Mutations in a nanobody designed against thioredoxin TrxA

Target, bacterial thioredoxin TrxA: MVDYWAEWCGPCKMIAPVLDEVARDYQGKLKVCKLNIDENQDTPPKYGVRGIPTLMLFKDGNVEATKVGALSKSQLAAFLDANI

Starting nanobody, numbered sequentially along the chain: DVQLVESGGGSVQAGGSLRLSCAASGKIDSSTGYGWFRQAPGKEREGVAAGLRGVDGAYYADSVKGRFTVSLDNAENTVYLQMNSLKPEDTALYYCAAVKDTPGVYLEPEEYNYWGQGTQVTVSS

A model of the two together, with the target as the first chain:
């Protein structure tokens, strides 16, 4: 799963601890990666990312699901459980 | 609530520059999202740039990256859109928009609750 974020984005920073918890809880089932959109300007348009925060789930190199907005841990867990 | 007034539109030749202003009234803080949108004749409204009030940095549509820049005047509750290297394809009615307590920064018009009336930008070749 890729987290699209920027340093200036308050909502993006609010979900960072939630992502750290999920990375531990889903170890072996899910890899959590972060992409800074200011440092990686070509990738967001390539995958149709139209804002931040955006969570994009990849399976076998293909986009499986996308979720926009800051999520609670329970919302993120529900999103992952529905798609992995 | 938030009221928004755009200004600074006009006619310019290709390669020219314009600066749009969006003056906001009401309670505005760093949790308030803003967006610049445009709509050309016969097309859907599209996102141009989006960010947070009081915070430097913005997310830009790929078609305007490197040409358009947002700046903020927090003392005047005003957001600016500096448009450089204008092309005829940039011709549109430009809107500013706002949303309180935003969960993020998005180029989607559906995420925004407050809209200005728009200012026309015309770029001739």
């Amino acid at each position: 799963m890729v987290d699209y974020w920027a340093e200036w984005c308050g909502p993006c920073k609010m979900i960072a601890p939630v992502l750290d918890e999920v990375a531990r809880d889903y170890q072996g089932k899910l890899k959590v990666c972060k992409l800074n959109i200011d440092e990686n300007q070509d990738t967001p348009p390539k995958y149709g990312v139209r804002g931040i925060p955006t969570l994009m789930l990849f399976k076998d190199g293909n986009v499986e699901a996308t979720k926009v907005g800051a999520l609670s841990k329970s919302q993120l867990a529900a999103f992952l459980d529905a798609n992995i | 609530d938030v009221q928004l007034v755009e200004s600074g539109g006009g006619s310019v030749q290709a390669g020219g520059s314009l600066r749009l202003s969006c003056a906001a009234s009401g309670k505005i803080d760093s949790s308030t999202g803003y967006g610049w949108f445009r709509q050309a004749p016969g097309k859907e409204r599209e996102g141009v740039a989006a960010g947070l009030r009081g915070v430097d940095g913005a997310y830009y549509a790929d078609s305007v990256k490197g040409r358009f820049t947002v700046s903020l005047d927090n003392a005047e509750n005003t957001v600016y859109l500096q448009m450089n290297s204008l092309k005829p394809e940039d011709t549109a009615l430009y809107y500013c928009a706002a949303v309180k307590d935003t969960p993020g920064v998005y180029l989607e018009p559906e995420e925004y609750n407050y809209w200005g009336q728009g200012t026309q930008v015309t770029v001739s070749s």

All structures and effects on binding described here were computed, and none was measured.

1. Y59P/P103N changed two binder loops. Y59, in CDR2, lay against target I37, R50 and G51 and hydrogen-bonded to the backbone of V49, while P103, in CDR3, shared a backbone hydrogen bond with target A70. Predicted affinity was far lower, and the variant could not be placed reliably. Losing the tyrosine's ring and hydroxyl was a plausible cause, although the two mutations were not separated.

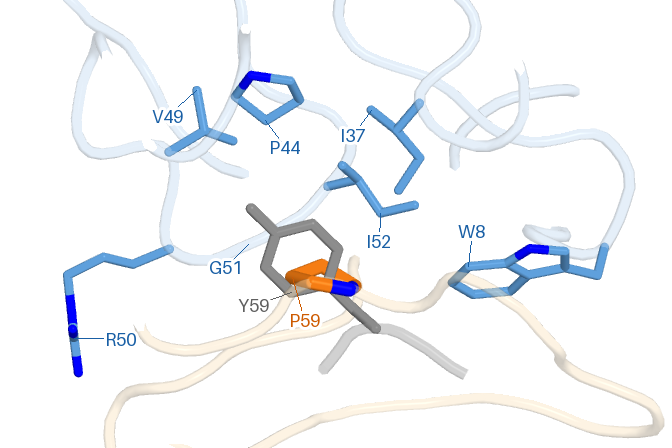
Y59P near target I37, V49, R50 and G51, with the old side chain in gray, the new one in orange and target residues in blue. Only one of the repeated predictions is pictured each time, with dashes for its possible hydrogen bonds; the discussion ignores those that don't recur across predictions.

2. G57S/V105W enlarged two binder residues beside target W8. G57, in CDR2, only grazed it, whereas V105, in CDR3, rested against it and made a backbone hydrogen bond with target I52. The modelled interface deteriorated severely, leaving no dependable binding position. Either side chain might have crowded W8.

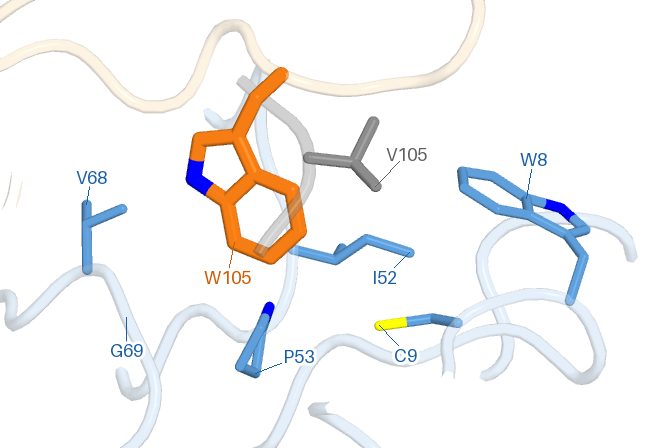
V105W with target W8, C9, I52 and P53.

3. Y59H alone replaced the binder tyrosine that touched target I37, R50 and G51 and bonded to V49. It was predicted to impair binding greatly, and the complex became uncertain. Histidine is aromatic but shorter and more polar, so it probably could neither cover the same surface nor reach the V49 backbone.

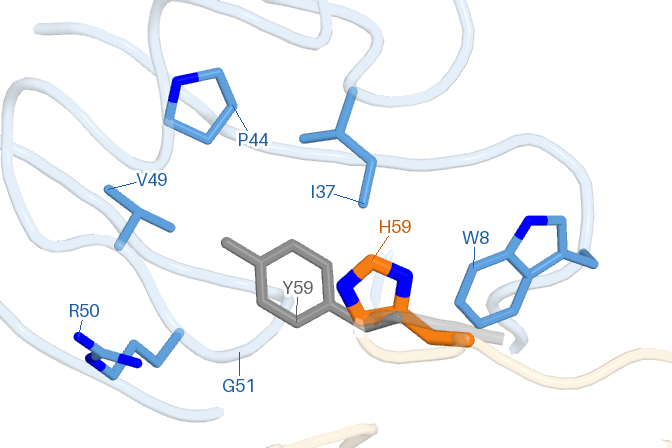
Y59H with target I37, V49, R50 and G51.

4. G57Q/Y106R altered the binder glycine near target W8 and a CDR3 tyrosine. Y106 contacted target G51, I52 and V68 and hydrogen-bonded to the backbones of P53 and G69. The pair was expected to hurt badly, and no convincing arrangement emerged. A charged arginine seemed ill suited to this largely nonpolar patch, but the glutamine could also have been responsible.

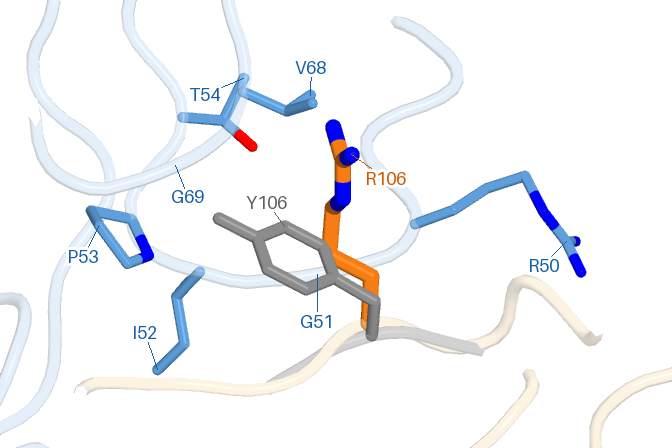
Y106R superimposed on the earlier design's pose, with target G51, I52, P53, V68 and G69.

5. D56G removed a side chain from the binder's CDR2, at a position that merely brushed target W8. Predicted affinity was essentially unchanged, and the mutation was not kept. Glycine brushed W8 in the same way, suggesting that the carboxylate had contributed little.

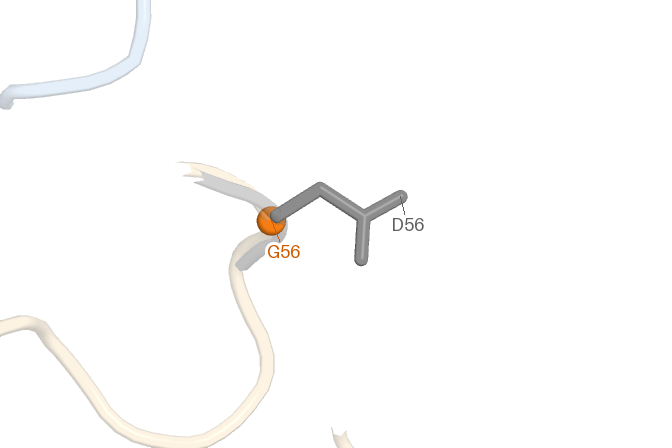
D56G, with no target residue close enough to be drawn.

6. T102Q lengthened a binder CDR3 residue that had only marginal contact with target P11. The modelled interface deteriorated, and the nanobody's placement became doubtful. So faint a contact did not explain the result, though the branched threonine may have helped shape the loop.

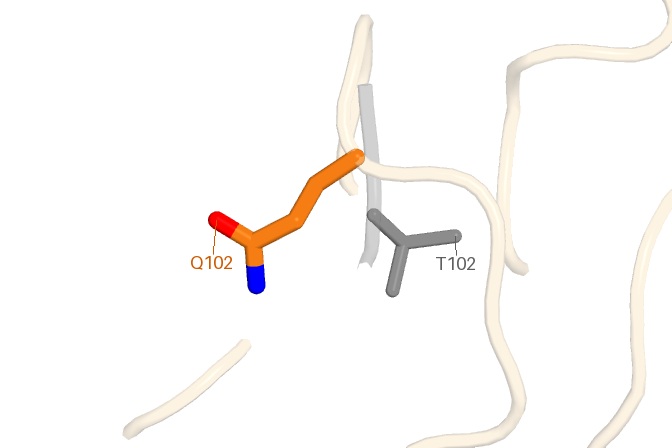
T102Q superimposed on the earlier design's pose, with no target residue close enough to be drawn.

7. G57W put the largest side chain on the binder glycine that skimmed target W8. Predicted affinity was much lower, with no trustworthy model of the complex. There may have been too little room beside W8, or the loop may have needed a backbone conformation that glycine adopts most easily.

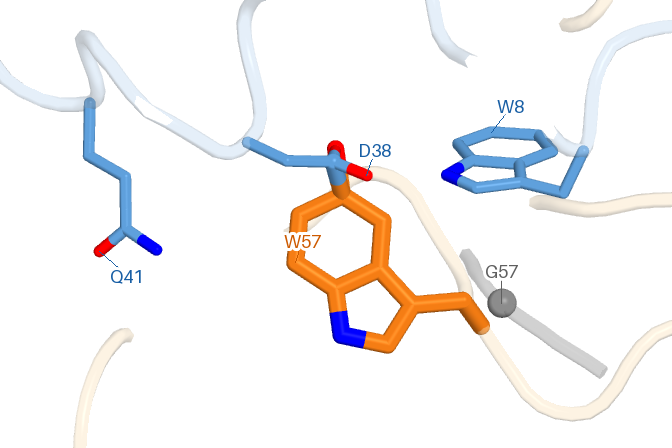
G57W with target W8, D38 and Q41.

8. G57S/Y59K changed both the binder glycine near target W8 and the tyrosine lying across target I37, R50 and G51. The combination was predicted to impair binding severely and gave no settled position. Lysine lacked the flat ring and would have brought positive charge near R50, although the serine's share of the loss was unknown.

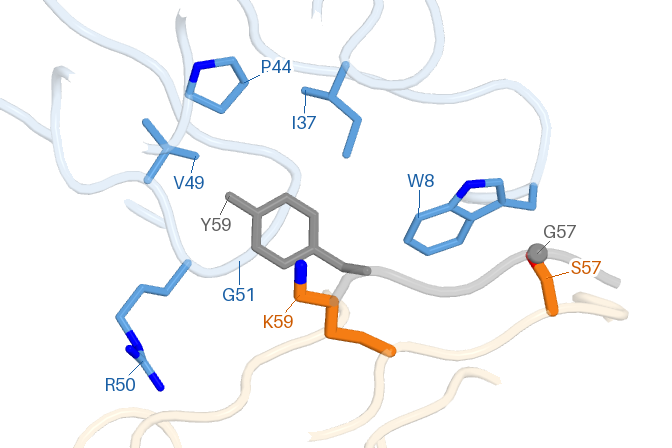
G57S/Y59K with target W8, I37, V49, R50 and G51.

9. L52K introduced a charge into the binder's CDR2, where leucine lightly touched target W8, C9, G10 and P11. The mutation was expected to hurt, and the variant's contacts could not be assigned with confidence. This nonpolar stretch presumably offered nothing to compensate for taking a lysine out of water.

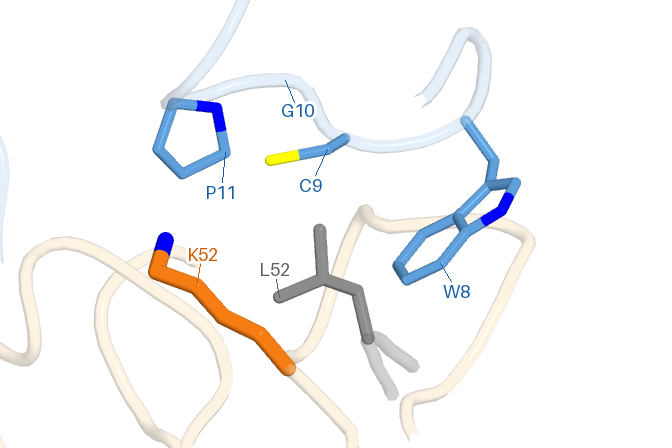
L52K with target W8, C9, G10 and P11.

10. P103L replaced the binder proline whose backbone bonded to target A70. The modelled interface improved, and this variant displaced the starting nanobody as the best design so far. Leucine kept the bond and settled against target G69 and A70, while binder Y59 gained contact with target P44, and binder Y106 with target P53. The added nonpolar contact, perhaps with a less constrained loop, was the likely reason.

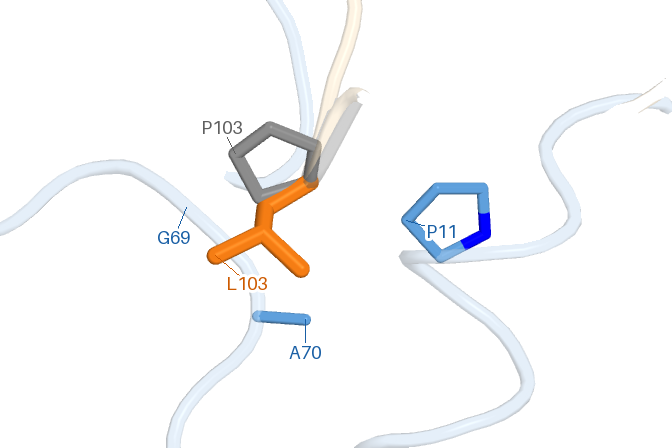
P103L with target P11, G69 and A70.

11. L52F, made with P103L in place, exchanged the binder leucine that loosely met target W8 through P11 for an aromatic residue. Predicted affinity was higher, and the mutation was carried forward. Phenylalanine made firm contact with target W8, C9 and P11. Taken with the lysine result, this suggested that the site favored a broad hydrophobic side chain.

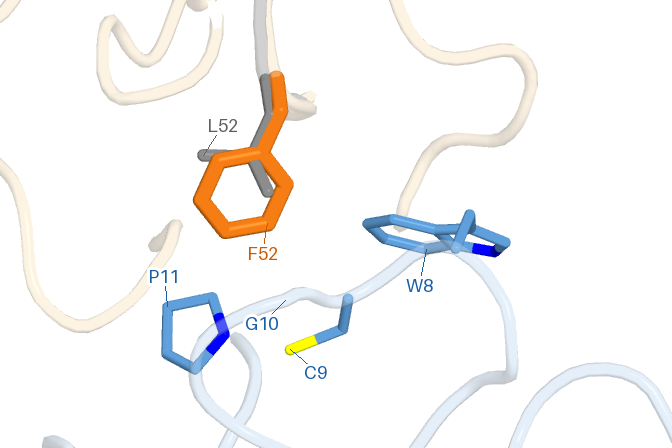
L52F with target W8, C9, G10 and P11.

12. Y106W/E108D changed two binder CDR3 residues. Y106 lay on target G51, I52, P53 and V68 and bonded to the P53 and G69 backbones, while E108 formed a salt bridge with target R50. The variant was predicted to impair binding and was set aside. Aspartate preserved the salt bridge, but tryptophan touched only G51 and G69 and made neither hydrogen bond. This pointed to a poor fit for the larger ring, without excluding a cost from the shorter acid.

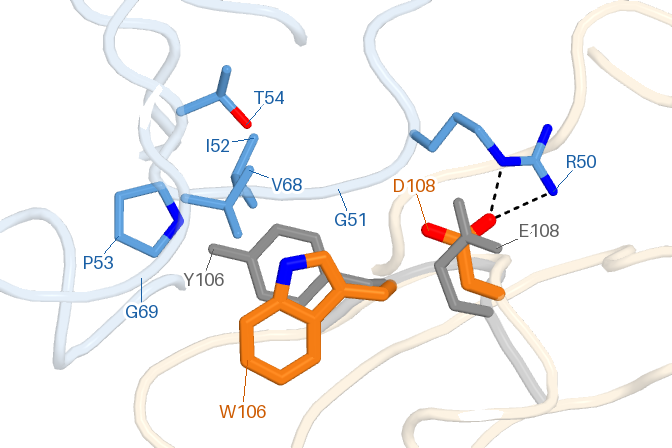
Y106W/E108D with target R50, G51, I52, P53, V68 and G69.

13. Y34W/R53W placed tryptophans in the binder's CDR1 and CDR2, at positions with no persistent target contact. The pair was expected to help, and both joined the best design so far. Neither tryptophan engaged the target steadily, although binder L103 regained a contact with target G69 that had lapsed. An indirect effect on loop shape was possible, but could not be assigned to either mutation.

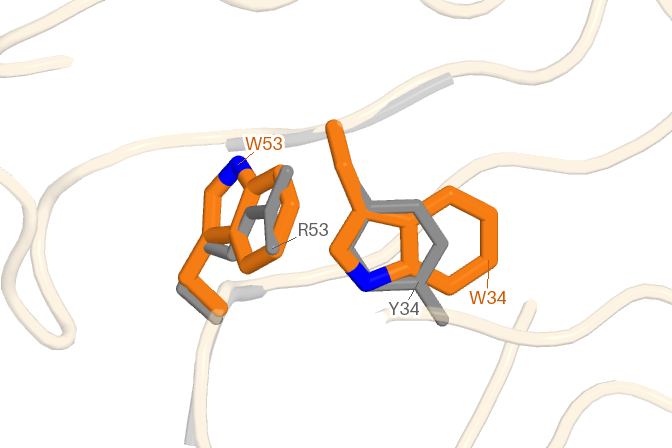
Y34W/R53W, with no target residue close enough to be drawn.

14. A50V/N113D changed binder A50, a CDR2 residue at the fringe of target W8, and binder N113, a CDR3 residue without lasting target contact. The modelled interface improved, and both mutations were retained. Their own contacts stayed as before, but binder Y59 now also rested on W8. Valine may have nudged that neighboring ring into place, though a contribution from the aspartate could not be ruled out.

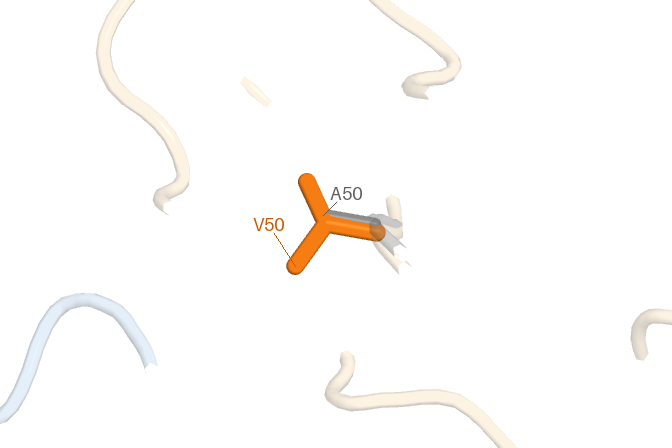
A50V, with no target residue close enough to be drawn.

15. Y106F removed the hydroxyl from the binder tyrosine, which at this stage touched target G51, I52, P53 and V68 and bonded to the backbones of I52, P53 and G69. Predicted affinity stayed about level, and tyrosine was kept. Phenylalanine lost the hydrogen bonds but contacted target G51, I52, V68 and G69. The ring's fit apparently mattered more than the bonds, whose benefit may have been offset by the cost of burying a hydroxyl.

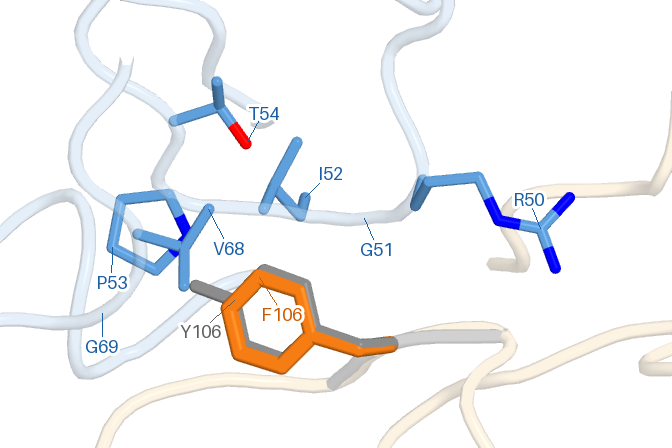
Y106F with target G51, I52, P53, V68 and G69.

16. L103F enlarged the binder leucine that rested on target A70 and shared a backbone hydrogen bond with it. The change was expected to hurt and was not adopted. Phenylalanine still touched A70, but the bond was gone. The rigid ring probably displaced the backbone from an alignment that both proline and leucine had allowed.

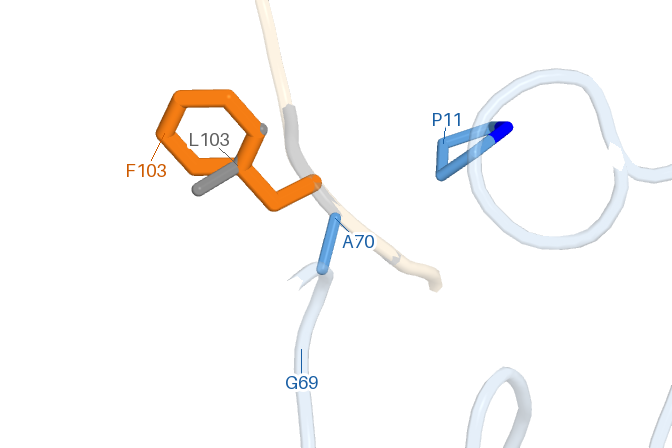
L103F with target P11, G69 and A70.

17. G57S, this time alone, added a small side chain to the binder glycine at the edge of target W8. Predicted affinity was lower, so glycine stayed. Serine made direct contact with W8, but binder Y59 and V105 both lost theirs. It seemed to have traded two better partners for a poorer one, consistent with the losses in every variant that added a side chain here.

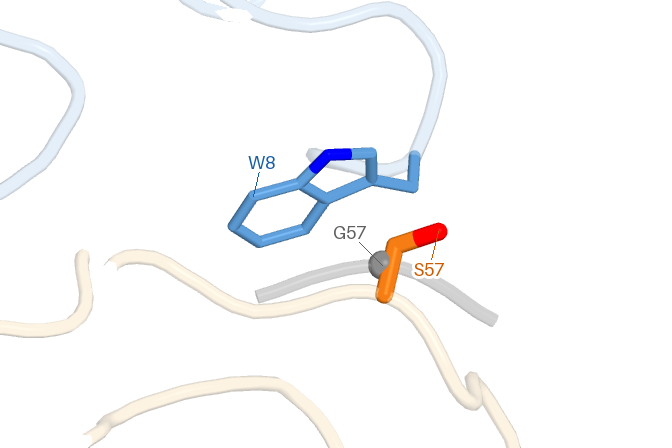
G57S with target W8.

The best design overall was variant 14, carrying Y34W/A50V/L52F/R53W/P103L/N113D. Its interface was modelled with confidence, and its predicted affinity was far higher than that of the starting nanobody.

Final sequence: DVQLVESGGGSVQAGGSLRLSCAASGKIDSSTGWGWFRQAPGKEREGVAVGFWGVDGAYYADSVKGRFTVSLDNAENTVYLQMNSLKPEDTALYYCAAVKDTLGVYLEPEEYDYWGQGTQVTVSS

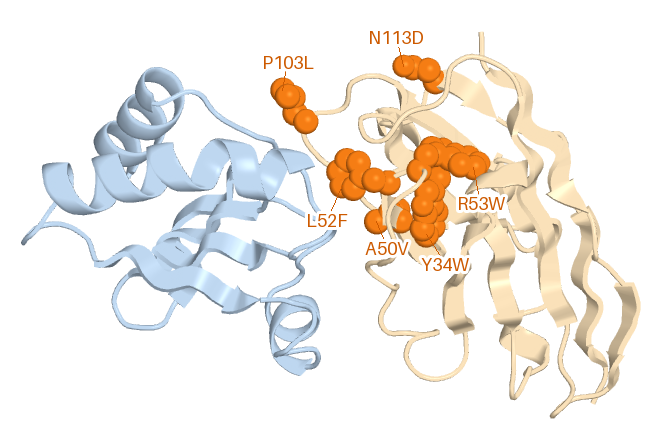
The final complex, with the target in pale blue, the binder in pale orange and side chains that differ from the start as orange spheres.

The predictions favored a binder that surrounded target W8 with nonpolar side chains, supplied by F52, V55, Y59 and V105. Phenylalanine suited binder position 52, where it also covered target C9 and P11. Tyrosine was the preferred residue at binder position 59, where it spanned target W8, P44, V49, R50 and G51 and bonded to the V49 backbone.

In CDR3, the favored design used backbone hydrogen bonds from binder L103, V105 and L107 to target A70, I52 and R50, respectively. Leucine was the best residue tried at binder position 103, and either tyrosine or phenylalanine served at 106, against target G51, I52 and V68. Binder E108 paired with target R50, while framework D62 touched target P45 and framework K65 bonded to the backbone of target Q41, though none of these was tested alone.

The predictions argued against any side chain at binder position 57, lysine at 52, replacement of Y59, glutamine at 102 and phenylalanine at 103. Tryptophan at 105 and tryptophan or arginine at 106 also appeared unfavorable, but only in paired mutations. Added bulk was favored where it filled a loose nonpolar contact, and disfavored where it cost a backbone bond or an existing contact with target W8.